User: The target is a family 2 glycosyl transferase from Hyphomicrobiales, possibly just one domain of it. Where does my 63-residue minibinder sit?

Target sequence: MVTFLFFTRNDSAALAHSLVPLVHDAVEGHVSEVVVADSGSTDSTADLADAAGCRMVQLPETSLRDVVAGARADWIVVLEPGARLAEGWHNAVMDHVMRPESAAACFRPARKGGWFARIFRSVAARRGPLARGLVIARAQALANLSANARSGEDLIRGLALKVLDAEIEPAPKD

Starting design: SRERRAELRAQLEELEVETEADRPKNVHLVRLVKVLLMFIEDIPIAEIEEKIAFIREWRREHA

Model: It lies on a largely helical surface. The target offers nonpolar A16, L19, V20, V23, V27, L48, A51 and A52, along with polar H17, H24, S44, D47 and R84. The binder meets them with its second and third helices and the loop between.

All structures and binding effects here are model predictions, not experimental findings. Each design is compared with the template, meaning the best design so far.

User: Does the binder substitution F39->H cost us anything in binding?

Model: Yes, some binding is predicted to be lost. F39, in helix 2, rests against target D47 and L48, whereas histidine reaches only L48. A smaller, more polar ring probably covers this patch less well. The starting design remains the template.

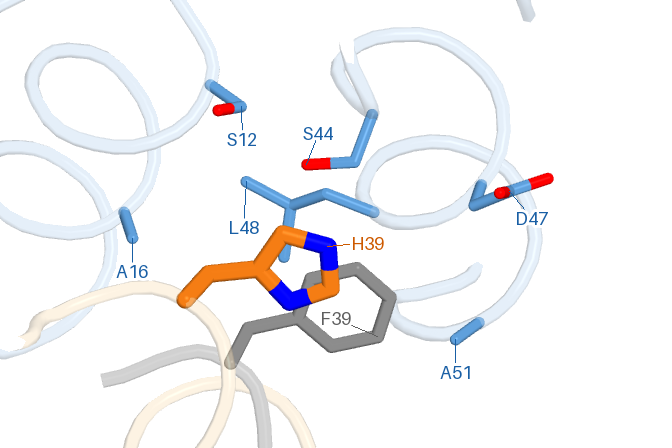
F39->H near target D47 and L48, with the old side chain gray, the new one orange and target residues blue. Dashes in these pictures mark polar contacts in a single prediction; the discussion ignores those that don't recur across predictions.

User: Tell me what N26->Q together with F39->H does to affinity.

Model: The pair lowers predicted affinity, so neither is kept. Binder loop position 26 makes no lasting target contact with either amide, and H39 again misses target D47. New contacts elsewhere, with target V20 and F120, evidently do not compensate.

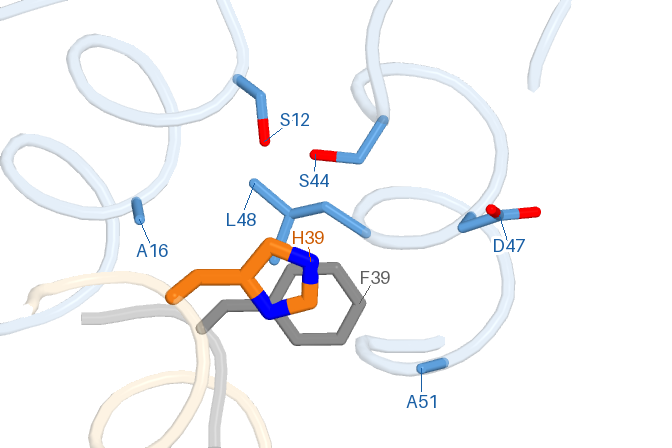
F39->H beside target S44, D47 and L48.

User: With L36->M, is binding tightened or loosened?

Model: Loosened greatly, by the look of the model. L36, in helix 2, nestles among target A16, L19 and V20. With methionine, the binder cannot be placed reliably. Both residues are hydrophobic, so this spot may prefer leucine's branched shape to a longer, flexible chain.

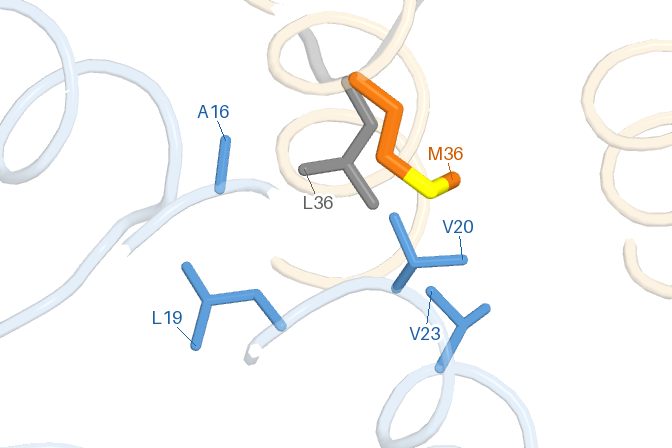
L36->M among target A16, L19, V20 and V23.

User: Classify the effect of I40->G on affinity: enhancing, neutral, or detrimental?

Model: Enhancing, as predicted. In the binder's loop, I40 lies against target A16 and H17, while glycine only grazes A16. However, binder V35 gains target A52, F39 gains S44 and I43 gains A16. Removing the bulky side chain may let its neighbours settle closer. This design becomes the template.

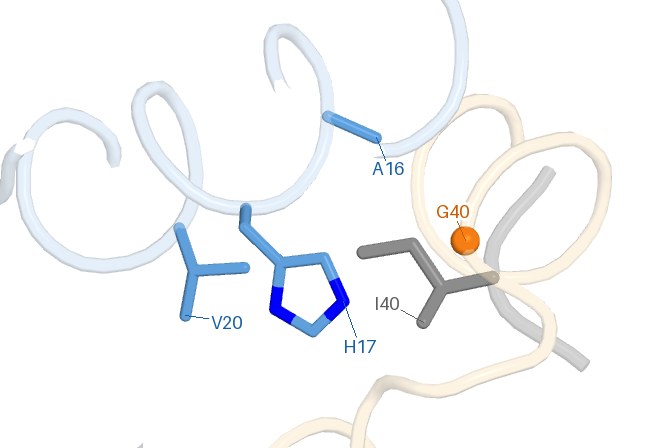
I40->G near target A16, H17 and V20.

User: What is the expected affinity change for D42->V with E47->L?

Model: A large predicted decrease. Binder D42, in the loop, brushes target H17 and I119, and E47, in helix 3, forms salt bridges with target R84 and R118. The variant has no dependable binding arrangement. Losing the charge pairing is a plausible cause, but the two substitutions cannot be separated. The template stands.

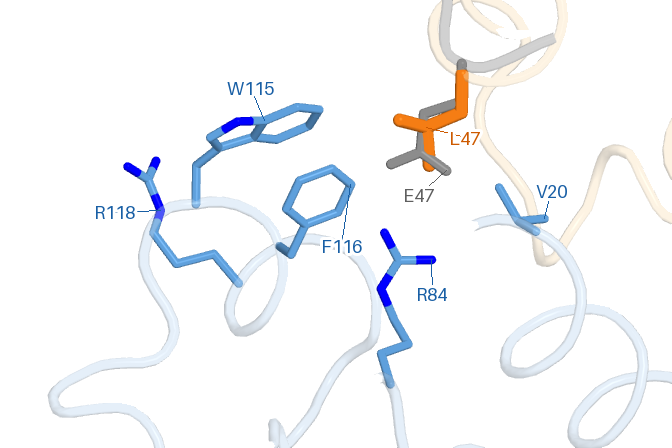
E47->L near target V20, R84 and R118.

User: Does F39->H cost us anything now that the template has G40?

Model: Yes, predicted binding drops here too. Binder F39 now spans target S44, D47 and L48, and histidine holds only L48. The altered loop does not make the smaller ring acceptable, so F39 stays.

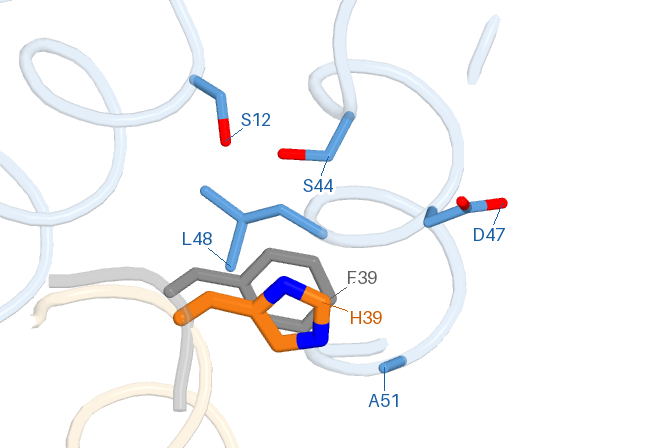
F39->H facing target S44, D47, L48 and A51.

User: Tell me what N26->Q alone does to affinity.

Model: It leaves predicted affinity about the same. Neither side chain engages the target steadily, and lengthening an amide by one carbon is a mild change in a loop. The template keeps N26.

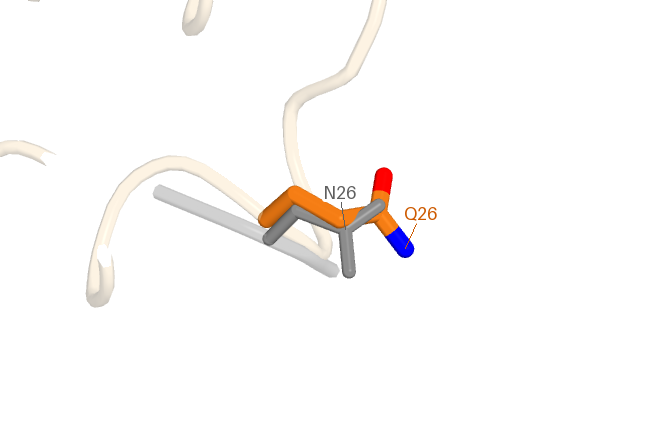
N26->Q, with no target residue close enough to be drawn.

User: With L36->W and E50->N, is binding tightened or loosened?

Model: Much loosened in the prediction, and both are dropped. Binder E50, in helix 3, has no steady partner in this template, while L36 fits against target A16, L19 and V20. The variant yields no trustworthy complex. Tryptophan's bulk is the likelier problem, given the methionine result, though E50->N may contribute.

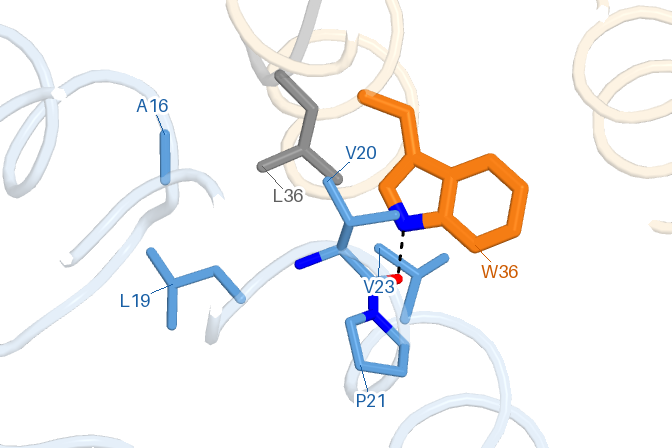
L36->W beside target A16, L19, V20 and V23.

User: Classify the effect of F54->K: enhancing, neutral, or detrimental?

Model: Detrimental, according to the model. F54, in helix 3, covers target H24 and V27. Lysine keeps H24 and forms a salt bridge with target E28, but gives up V27. An exposed charge pair probably does not repay the lost hydrophobic cover. The template is unchanged.

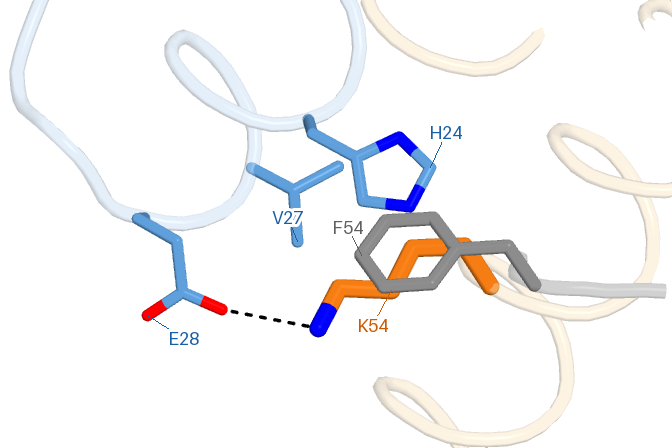
F54->K near target H24, V27 and E28.

User: What is the expected affinity change for F39->I?

Model: A steep predicted decrease, so it is not kept. Isoleucine retains target L48 but loses S44 and D47, and a new hydrogen bond from binder D42 to target H17 does not rescue it. Hydrophobicity alone seems insufficient at 39, where the reach of a broad, flat ring probably matters.

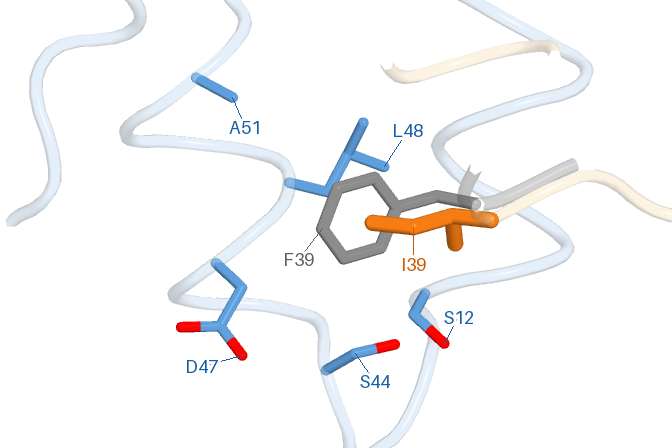
F39->I beside target S44, D47 and L48.

User: Does K51->Q cost us anything in binding?

Model: Yes, a great deal of predicted binding is lost. K51, in helix 3, stretches across target V20, V23 and H24 and hydrogen-bonds to H24. Glutamine touches only V20. Lysine's long hydrocarbon stem likely serves as a nonpolar surface that the shorter amide cannot supply. K51 stays.

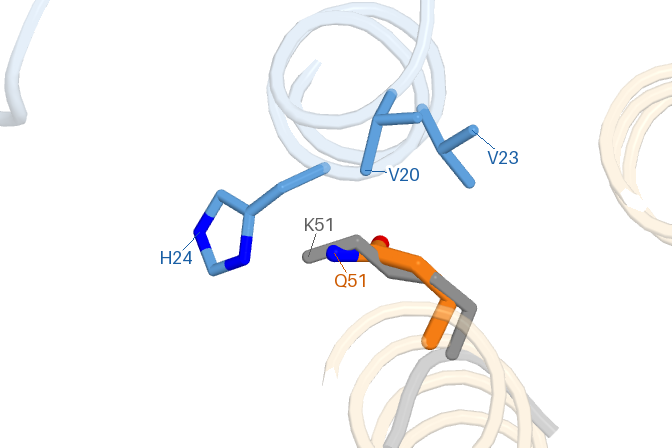
K51->Q against target V20, V23 and H24.

User: Tell me what L36->V with F39->Y does to affinity.

Model: It lowers predicted affinity, and the template holds. Tyrosine preserves the contacts with target S44, D47 and L48. Valine keeps target L19 and V20 but falls short of A16, and binder L32 shifts from target A52 to L19. An underfilled position 36 could explain the loss, although tyrosine is not tested alone.

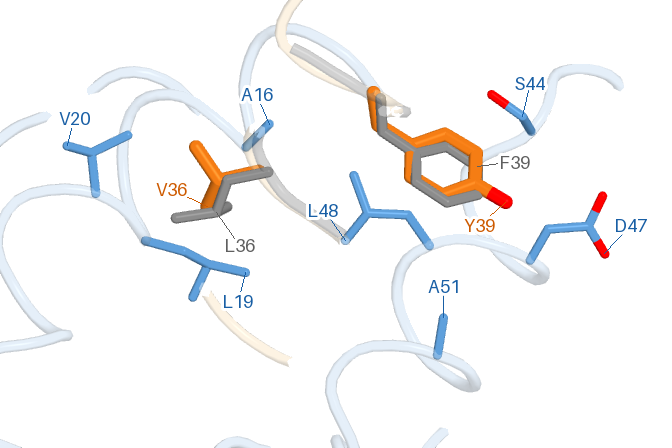
L36->V and F39->Y near target A16, L19, V20, D47 and L48.

User: With L32->A and F54->E, is binding tightened or loosened?

Model: Sharply loosened, going by the prediction. In the template, helix 2's L32 bridges target V23 and A52, and F54 covers target H24 and V27. No credible bound position emerges for the variant. Alanine removes nonpolar bulk and glutamate brings negative charge near target E28, so either could be responsible. Neither carries forward.

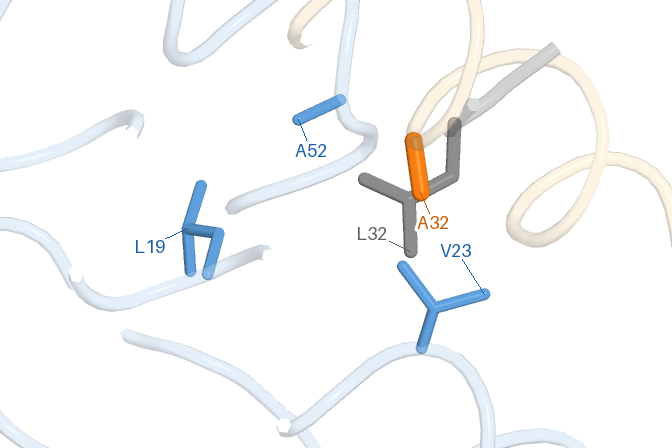
L32->A near target L19, V23 and A52.

User: Classify the effect of V35->I with I43->S: enhancing, neutral, or detrimental?

Model: Strongly detrimental in the model, so both are discarded. Binder V35, in helix 2, meets target A51 and A52, while loop residue I43 covers target A16, H17 and V20. The variant's docking is uncertain. Isoleucine might crowd the alanines, or serine might leave a nonpolar patch uncovered.

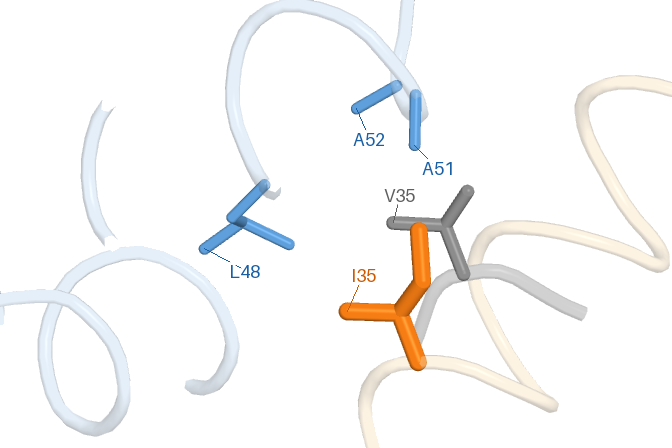
V35->I facing target L48, A51 and A52.

User: What is the expected affinity change for N26->Q with F54->L?

Model: A predicted increase, making this the new template. Binder Q26 still has no steady partner. L54 keeps target H24 and trades V27 for V23, while binder K51 loses its packing against H24. Since N26->Q alone is about neutral, leucine probably earns the credit, perhaps by fitting closer to V23 while remaining nonpolar.

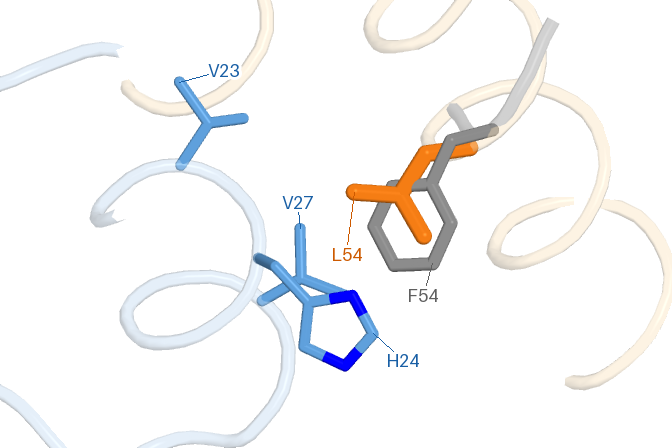
F54->L near target V23, H24 and V27.

User: Does H28->N with L54->F cost us anything in binding?

Model: Yes, the predicted loss is large. Binder position 28, in helix 2, has no steady target contact before or after. F54 moves back from target V23 to V27, and binder K51 regains H24, yet the design fares worse. That fits a preference for leucine, though H28->N may share the blame. The template is retained.

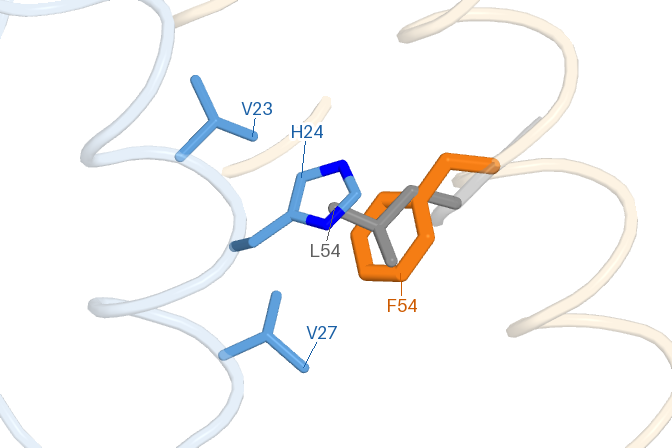
L54->F beside target V23, H24 and V27.

User: Tell me what H28->N alone does to affinity.

Model: It lowers predicted affinity, though less than the pair does, suggesting that both substitutions contribute there. Neither residue at 28 engages the target steadily, and binder L54 even gains target V27, so the contacts do not explain the loss. Asparagine may simply favor a helix less. H28 stays.

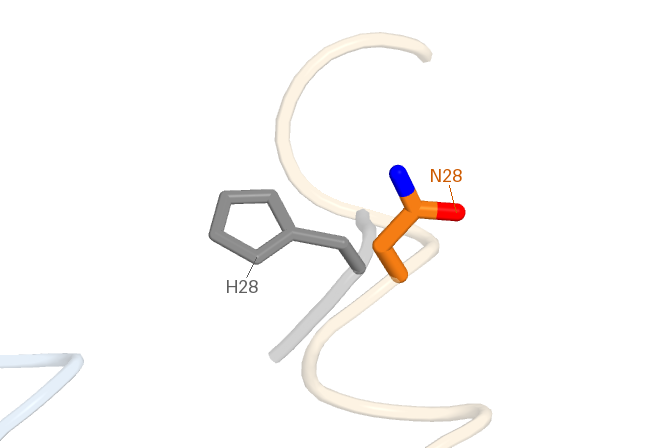
H28->N, with no target residue near enough to be drawn.

User: Which design is best overall?

Model: The one carrying N26->Q, I40->G and F54->L. It is predicted to bind far better than the start, and its modelled interface is confident.

Final design: SRERRAELRAQLEELEVETEADRPKQVHLVRLVKVLLMFGEDIPIAEIEEKIALIREWRREHA

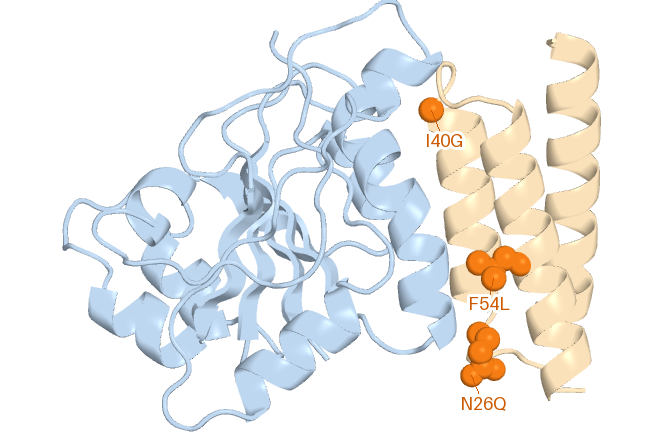
The final complex, with the target pale blue, the binder pale orange and side chains that differ from the start as orange spheres.

User: What does this target want from a binder?

Model: The predictions favor a closely fitted nonpolar face. On helix 2, that means leucine at 36 against target A16, L19 and V20, and phenylalanine at 39 across target S44, D47 and L48. Binder L29, L32, V33 and V35 extend this face, though none is tested singly.

In the loop, they favor glycine over isoleucine at 40, with I43 covering target A16, H17 and V20. On helix 3, they favor lysine's long stem at 51 over target V20 and V23, and leucine at 54 against target V23 and H24, with W58 beside target V27. At the edge, binder D42 hydrogen-bonds to target H17 and E47 pairs with target R84, and replacing them together fares badly.

The changes to avoid are methionine at 36, histidine or isoleucine at 39, glutamine at 51, charge at 54 and asparagine at 28. Tryptophan or valine at 36 is also suspect, although each appears only alongside another substitution.